# Recognizing a polar helix and strand: an antibody against an HMA domain

A surface rich in lysine, serine and side-chain amides is a difficult one to bind. Its polar groups are already well served by water, so a partner must replace the hydrogen bonds it displaces and make use of what little nonpolar surface there is. Such a site lies along a helix and a neighbouring strand of the target, an HMA domain-containing protein from a Planctomycetota bacterium.

Target sequence: MSIYKLTNLESNTPKKEQEKLSSALNKLSGVTSSKLSPERKEFSLECSGTAPSFDAVKSACTGAGFQLQPQADKQPQGQQQKQK

Starting antibody Fv: VH: QVQLQESGPGLVKPSETLSLTCTVSGGSISSSNYYWGWIRQPPGKGLEWIGSIYYSGTTYYNPSLKSRVTISVDTSKNQFSLKMNSMTAADTAVYYCARLIPQIIIFDLPQPKVFVDYWGQGTLVTVSS VL: QSALTQPPSVSGAPGQRVAISCTGSSANIGDDNLVHWYQQLPRTAPKLLIYGTAKRASGVPDRFSGSQSGTSASLVITGLQPEDEADYFCQSNDDSLHAAVFGTGTKVTVL

Folding the sequences together gives this model.
């Protein structure tokens, strides 16, 4: 599981736009679900098998109207907070 | 490997309440990644979603059944349950519990969009006088 | 309130290709409402076969494939095997009902 940051995901982003992002991500090979944290400008992907490449994730985000931050900001493994 | 097992009576009299329990083993019901559901299948017929629950207790029901269905969760026993009031012969079916994967996990969705990754074995419930 | 529509049955000889349609509406099949497929062998519980339109569940052979276009979806089985004889159900989520909805089911017969 990897954590991704978006420049334009906000706490007030409409749920319909969040679902559009999720639908685009769930079309990616290996993705089973997504978890969005608008207050942290983040999402993570639950995957089965090989996770999608960073470029594939970036393209899906752009297609849904979201801008993915550069990859330099990876989350350390084993440290993840759950969302309500 | 996660396993789901339904338990409860196989025979219910008309107008009485069905009570079923699903026991989850090989995994925790308290996972933030899953919803837990009930689905039924009348003999020789198709599948009908009854409803689902998140481990926090939030429930989601099929609108056609909502008035007589209650789903609950007991995290200490790793179980969730179905109660269905006012049973009739039309409610005779195999009842399945299920683990559901949501497309997206965010707070306050009116209904998560789901698919089933694990089904229980199923239990036949016959409604007969 | 309506189920997704599937043909009641399809058949094919071993090695042949069969296709199962799943027809819905703009409320329940589209870019935001993906279609999933389950296989139900005789006298058993259903099993996840395809999720998210085209992704195979673990252990599902690549002769099973899914696709989705407009308000319809399709499950294709190539190289049909005797063990593929089962009932197949599509499933999506309906925006109007706020509920999961299943297809009417298709019996696949291997001749």
């Amino acid at each position: 599981m990897s954590i991704y940051k978006l420049t334009n995901l906000e706490s007030n982003t409409p749920k319909k736009e969040q679902e559009k992002l999720s639908s685009a991500l769930n079309k990616l090979s290996g993705v089973t679900s997504s978890k969005l944290s608008p207050e942290r400008k983040e999402f993570s992907l639950e995957c089965s098998g090989t996770a999608p490449s960073f470029d594939a994730v970036k393209s899906a985000c752009t297609g849904a109207g979201f801008q993915l931050q550069p990859q330099a900001d990876k989350q350390p493994q084993g440290q993840q907070q759950k969302q309500k | 490997q996660v396993q789901l097992q339904e338990s409860g009576p196989g025979l219910v009299k008309p107008s009485e309440t069905l009570s079923l329990t699903c026991t989850v083993s090989g995994g925790s019901i308290s996972s933030s990644n899953y919803y837990w559901g009930w689905i039924r299948q009348p003999p020789g017929k198709g599948l009908e979603w009854i409803g689902s629950i998140y481990y926090s207790g939030t429930t989601y029901y099929n609108p056609s059944l909502k008035s007589r269905v209650t789903i609950s969760v007991d995290t200490s026993k790793n179980q969730f349950s179905l109660k269905m009031n006012s049973m009739t012969a039309a409610d005779t079916a195999v009842y399945y519990c299920a683990r559901l994967i949501p497309q997206i996990i965010i707070f306050d969705l009116p209904q998560p969009k789901v698919f089933v990754d694990y089904w229980g074995q199923g239990t036949l419930v016959t409604v007969s006088s | 309130q309506s189920a997704l529509t599937q043909p009641p049955s399809v058949s094919g000889a071993p090695g042949q290709r069969v296709a199962i349609s799943c027809t819905g509406s703009s409320a329940n099949i589209g870019d935001d409402n993906l279609v999933h497929w389950y296989q139900q062998l005789p006298r058993t519980a259903p099993k996840l076969l395809i999720y998210g339109t085209a992704k195979r569940a673990s252990g599902v052979p690549d002769r099973f494939s899914g696709s989705q276009s407009g308000t319809s979806a399709s499950l294709v089985i190539t190289g049909l095997q005797p063990e593929d004889e089962a009932d197949y159900f599509c499933q999506s989520n309906d925006d109007s009902l706020h509920a999961a909805v299943f297809g009417t089911g298709t019996k696949v017969t291997v001749l």

Residues are numbered sequentially along each chain, not by an antibody convention. Every structure and every effect on binding described here comes from computation rather than experiment.

In the starting model, heavy-chain Q103 and I105, both in CDR-H3, pair their backbones with the target strand, while heavy-chain I104 and I106 rest against the helix and target L36. The light chain meets the end of the helix around target N26 and K27. Each variant is compared with the reference, the best design so far, and its mutations are carried forward only if it improves on that design.

## Heavy-chain L109->E

The predicted binding outlook for heavy-chain L109->E is negative. This CDR-H3 leucine only grazes target E19, and the variant has no reliable modelled pose. Repulsion between the new carboxylate and E19 is a plausible cause.

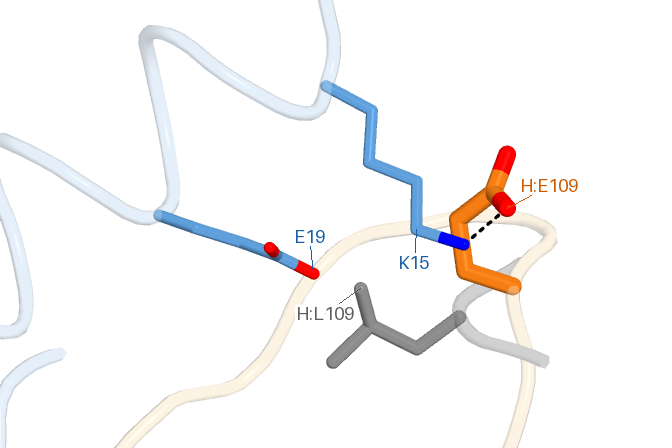
Heavy-chain L109->E near target K15 and E19, with the old side chain gray, the new one orange and target residues blue. Dashes in these pictures mark polar contacts in a single prediction; the text counts only contacts that most of the models share.

## Light-chain Y51->L

Set against the reference, light-chain Y51->L is predicted to bind worse. The framework tyrosine lies against target T32, whereas the leucine variant cannot be placed with confidence. A shorter, branched side chain may fail to reproduce the ring's broad contact.

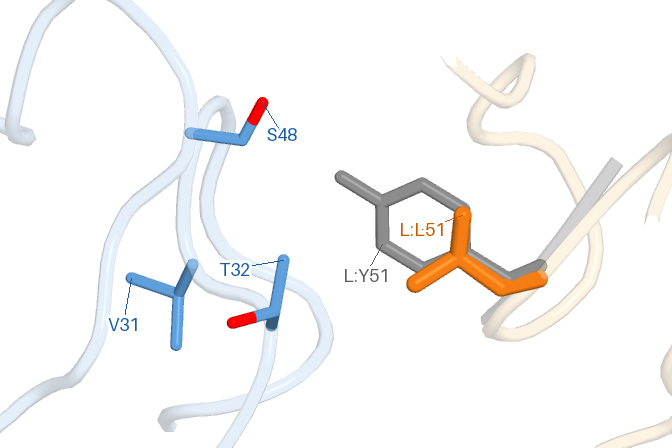
Light-chain Y51->L with target V31, T32 and S48.

## Light-chain D31->Y and K55->Y

Light-chain D31->Y and K55->Y together leave the modelled hold on the target looser. In the reference, D31 of CDR-L1 forms a salt bridge with target K27, and K55 of CDR-L2 donates hydrogen bonds to the backbone of target N26 and L28. The variant's pose is uncertain. Losing either charge could matter, but the two effects cannot be separated.

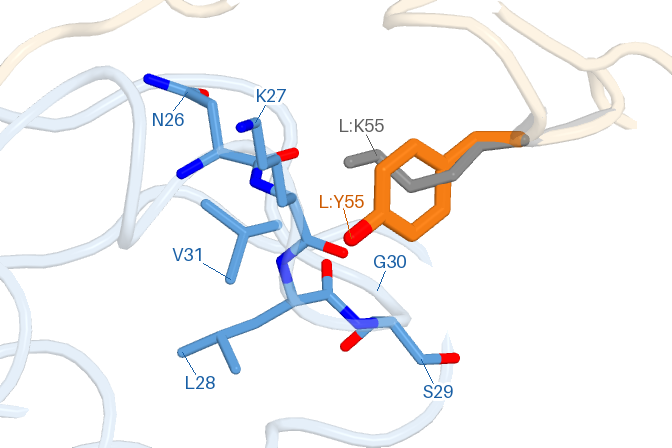
Light-chain K55->Y beside target N26 through V31, with the variant laid onto the reference pose.

## Heavy-chain N33->Y

When heavy-chain N33->Y is introduced, the complex is predicted to be weaker. The CDR-H1 asparagine hydrogen-bonds to target K35, and no dependable arrangement emerges with tyrosine. Its hydroxyl can also accept a hydrogen bond, but may sit too far from the backbone to serve here.

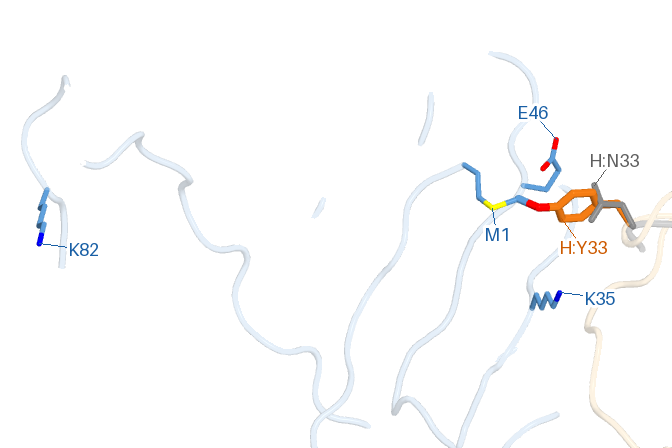
Heavy-chain N33->Y with target M1, K35, E46 and K82.

## Heavy-chain I106->L

The binder receives heavy-chain I106->L, and computed binding is about the same. Like isoleucine, leucine contacts target K15, Q18 and L36, and it also reaches P38. Elsewhere, heavy-chain L109 settles against target E19, while heavy-chain N33 loses its hydrogen bond to target K35. Gains and losses appear to balance, and the reference keeps isoleucine.

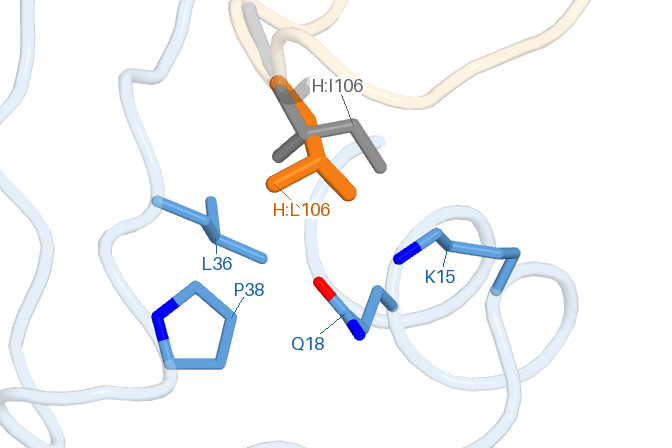
Heavy-chain I106->L with target K15, Q18, L36 and P38.

## Heavy-chain I101->L

For heavy-chain I101->L, the expected effect on binding is unfavorable. This CDR-H3 isoleucine makes only glancing contact with target T32 and S33, yet the variant lacks a well-defined pose. Such slight contacts do not explain the decline.

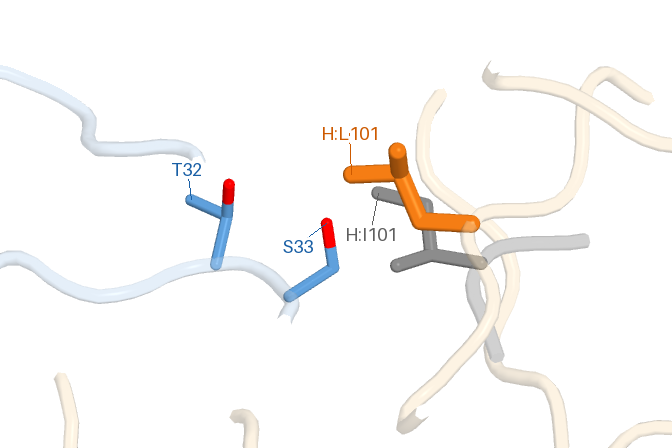
Heavy-chain I101->L beside target T32 and S33.

## Heavy-chain N33->G

Compared with the reference, heavy-chain N33->G gives poorer predicted binding. Glycine removes the amide that bonds to target K35, and the placement of the complex becomes doubtful. Since the I106->L variant loses that bond at no net cost, added loop flexibility may also contribute. With tyrosine also disfavored, the position seems to suit a compact polar side chain.

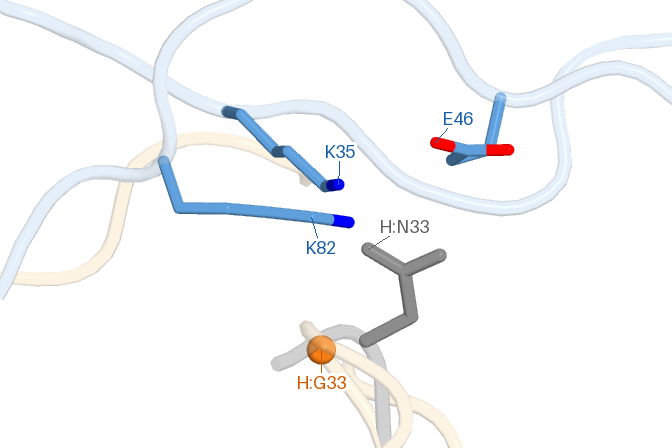
Heavy-chain N33->G laid onto the reference pose, with target K35, E46 and K82.

## Heavy-chain I106->E

Heavy-chain I106->E loosens the binder's predicted grip. Isoleucine lies against target K15, Q18 and L36, while glutamate yields no trustworthy pose. A nearby lysine might seem to invite an acid, but stripping water from a carboxylate beside L36 probably costs more than an ion pair returns.

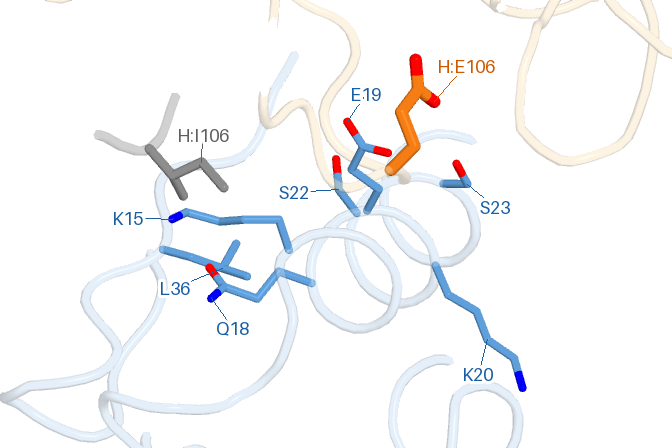
Heavy-chain I106->E laid onto the reference pose, with target residues including K15, Q18, E19 and L36.

## Heavy-chain I106->Q

With heavy-chain I106->Q in place, the computed complex is weaker. Its geometry is too uncertain to show what replaces the isoleucine contacts. Glutamine is neutral, which suggests that this position disfavors polar groups even when they carry no charge.

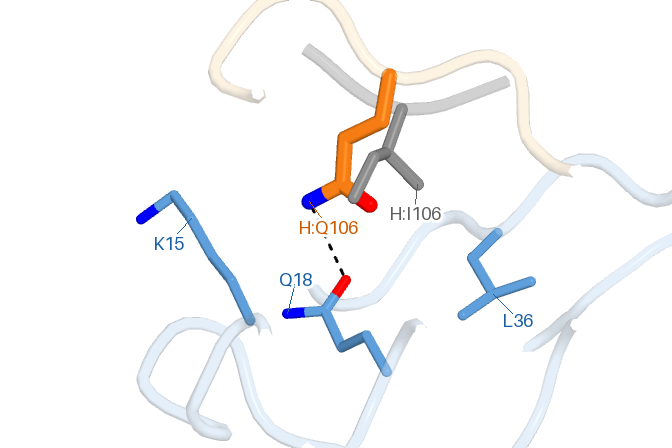
Heavy-chain I106->Q with target K15, Q18 and L36.

## Heavy-chain I106->V

The mutation is heavy-chain I106->V, and the predicted outcome is a decline. Valine keeps the branching and nonpolar character of isoleucine but is one carbon smaller, and no secure pose results. Of the replacements, only leucine matches isoleucine, so spanning target K15, Q18 and L36 appears to take both hydrophobicity and size.

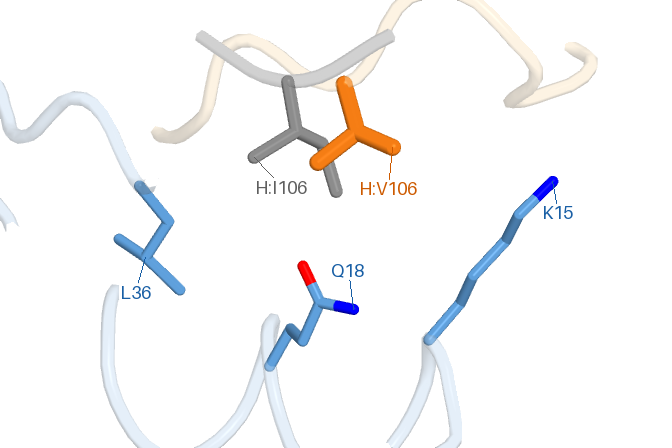
Heavy-chain I106->V with target K15, Q18 and L36.

## Heavy-chain Q103->D and I104->A

For heavy-chain Q103->D with I104->A, the computed outlook is negative. In the reference, Q103 bonds to target S23 through its side chain and to S22, N26 and S34 through its backbone, while I104 nestles against target Q18, S22 and L36. The variant cannot be positioned reliably. Shorter side chains could undo the polar network, the packing or both, and neither mutation is tested alone.

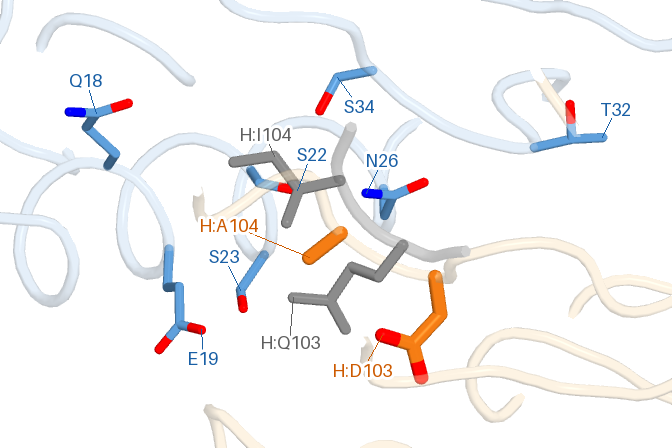
Heavy-chain Q103->D and I104->A laid onto the reference pose, with target residues including Q18, S22, S23, N26 and S34.

## Heavy-chain I105->V and I106->V

Relative to the reference, heavy-chain I105->V with I106->V is expected to bind worse. I105 pairs its backbone with target S34 and L36 and leans on K35, but the variant's contacts are unresolved. Because I106->V is unfavorable by itself, the result says little about valine at 105.

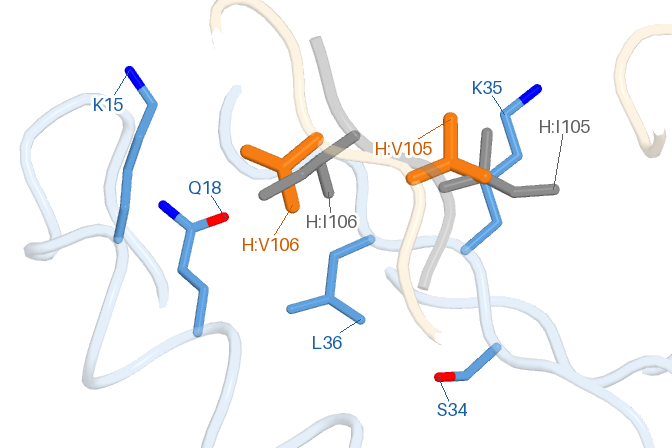
Heavy-chain I105->V and I106->V with target K15, Q18, S34, K35 and L36.

## Heavy-chain F107->E and light-chain K55->Y

Heavy-chain F107->E and light-chain K55->Y leave the predicted hold looser, with no settled pose. In the reference, F107 merely brushes target K15, whereas K55 bonds to the target backbone at the end of the helix. Both variants containing K55->Y fare worse, which casts suspicion on that mutation without isolating it.

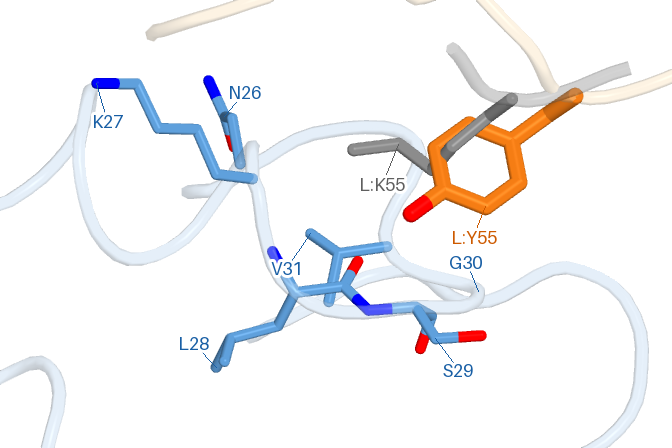
Light-chain K55->Y beside target N26 through V31.

## Heavy-chain I104->F

When heavy-chain I104->F is introduced, the modelled association weakens. Isoleucine fits among target Q18, S22 and L36, where helix meets strand, and phenylalanine gives no convincing pose. The space may be too tight for a rigid aromatic ring.

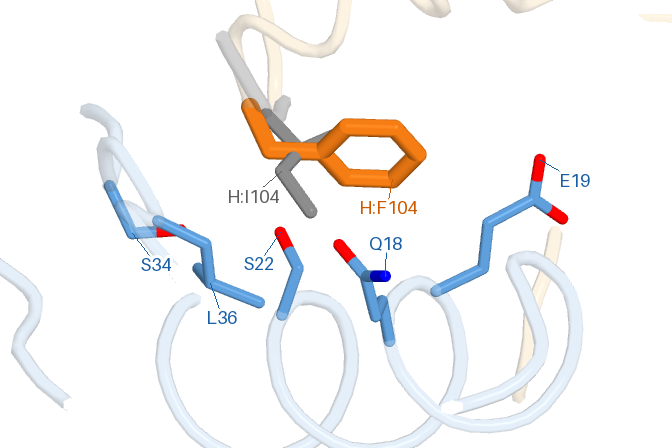
Heavy-chain I104->F with target Q18, E19, S22, S34 and L36.

## Heavy-chain F115->L and light-chain A54->S

Two mutations are made, heavy-chain F115->L and light-chain A54->S, and the outcome is a large predicted improvement. F115 in CDR-H3 scarcely reaches target T32, and its replacement has no steady target contact. Neither does alanine or serine at position 54 in CDR-L2.

The interface changes elsewhere. Heavy-chain P102 gains a hydrogen bond from its backbone to target S33, and heavy-chain F107 pairs backbone to backbone with target L36. Heavy-chain I106 exchanges target L36 for P38, while heavy-chain Q103 gives up its packing against target N26 and one of its bonds to S34. The effect seems indirect, perhaps a reseating of CDR-H3 along the strand, and this variant alone cannot assign it to either mutation. Both enter the new reference.

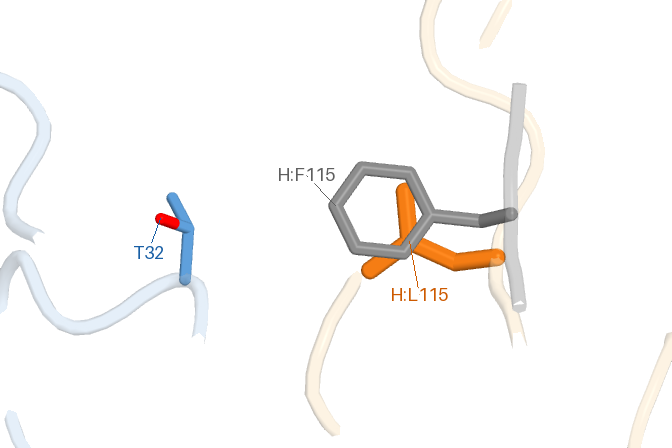
Heavy-chain F115->L near target T32.

## Heavy-chain I105->F

The predicted binding outlook for heavy-chain I105->F is strongly positive. Phenylalanine preserves the backbone hydrogen bonds to target S34 and L36 and, like isoleucine, lies against K35. Light-chain D32 gains a backbone hydrogen bond to target S23, while heavy-chain I104 loses contact with target Q18. An aromatic face may cover the lysine's methylene groups more fully, although the contacts alone do not account for so large a gain. The variant becomes the reference.

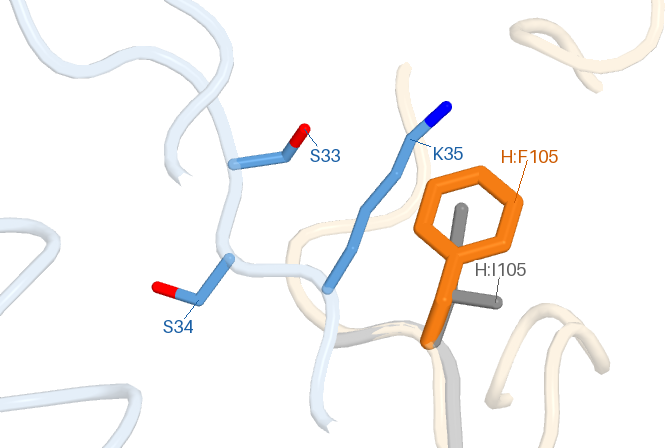
Heavy-chain I105->F with target S33, S34 and K35.

## Heavy-chain L115->F

Against this reference, the reversion heavy-chain L115->F is predicted to bind far worse. Where leucine has no steady target contact, the restored ring again skims T32. Heavy-chain N33 and Q103 lose hydrogen bonds to target K35 and S22, respectively. Packing shifts too: heavy-chain Q103 regains target N26, heavy-chain I104 trades target E19 for S23, and heavy-chain I106 picks up E19.

Light-chain S54 is present in both designs, so this comparison isolates position 115. Leucine is favored there, probably through its influence on the loop's shape, and it stays.

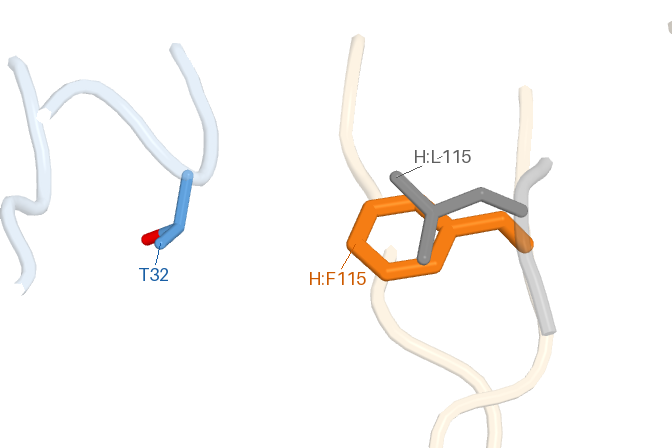
Heavy-chain L115->F near target T32.

## Heavy-chain D108->G

Heavy-chain D108->G leaves the computed hold on the target tighter. Both aspartate and glycine make only marginal contact with target L36, but heavy-chain I104 recovers its packing against target Q18. Glycine may let CDR-H3 turn more easily, or removing the charge may help. The mutation is carried forward.

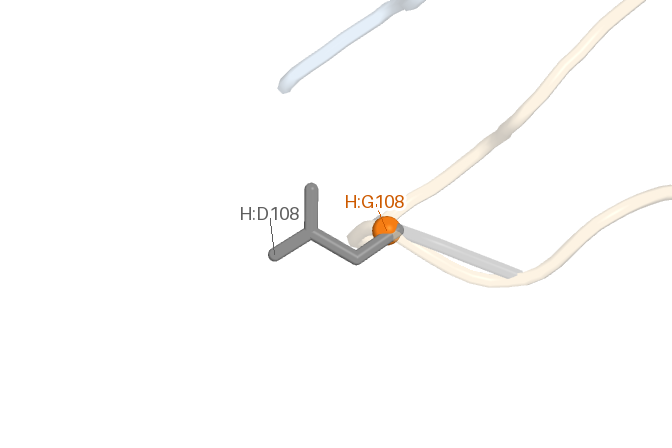
Heavy-chain D108->G, with no target residue close enough to be drawn.

## The resulting design

The best design combines heavy-chain I105->F, D108->G and F115->L with light-chain A54->S. It is predicted to bind far better than the starting antibody, and its interface is modelled with confidence.

Final antibody Fv: VH: QVQLQESGPGLVKPSETLSLTCTVSGGSISSSNYYWGWIRQPPGKGLEWIGSIYYSGTTYYNPSLKSRVTISVDTSKNQFSLKMNSMTAADTAVYYCARLIPQIFIFGLPQPKVLVDYWGQGTLVTVSS VL: QSALTQPPSVSGAPGQRVAISCTGSSANIGDDNLVHWYQQLPRTAPKLLIYGTSKRASGVPDRFSGSQSGTSASLVITGLQPEDEADYFCQSNDDSLHAAVFGTGTKVTVL

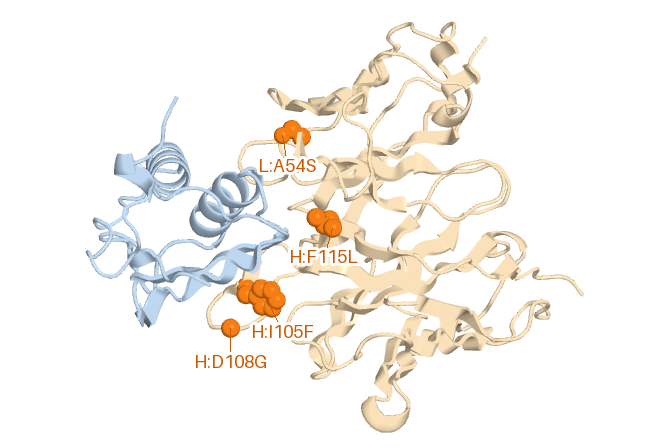
The whole final complex, with the target pale blue, the binder pale orange and the side chains that differ from the start as orange spheres.

## What this target wants from a binder

The predictions favor a CDR-H3 that satisfies the target strand with its own backbone and covers the surroundings with nonpolar side chains. In the final model, heavy-chain Q103, F105 and F107 supply the backbone pairing with target S34 and L36, and the amide of Q103 also bonds to target N26 and the backbone of T32. An aromatic ring is preferred at heavy-chain 105, against target K35, and the ring at 107 rests on target S11, P38 and E39. Heavy-chain 104 favors isoleucine over phenylalanine, and 106 favors isoleucine or leucine. Leucine at heavy-chain 115 and glycine at 108 help with little or no direct contact, presumably by shaping the loop. The separate contribution of light-chain S54 is unknown.

Polar partners surround this core. Heavy-chain N33, Q111 and K113 meet target K35, K15 and E19, respectively. Light-chain K55 bonds to the target backbone at N26, L28 and V31, light-chain D32 and D95 form salt bridges with target K16, and light-chain L34 adds packing against the helix.

The substitutions to avoid, as computed in the starting design, are polar or smaller residues at heavy-chain 106, phenylalanine at 104, glutamate at 109, leucine at 101, tyrosine or glycine at 33, and leucine at light-chain 51. Keeping heavy-chain Q103 and light-chain K55 is also prudent, though the evidence rests on their contacts and on paired mutations.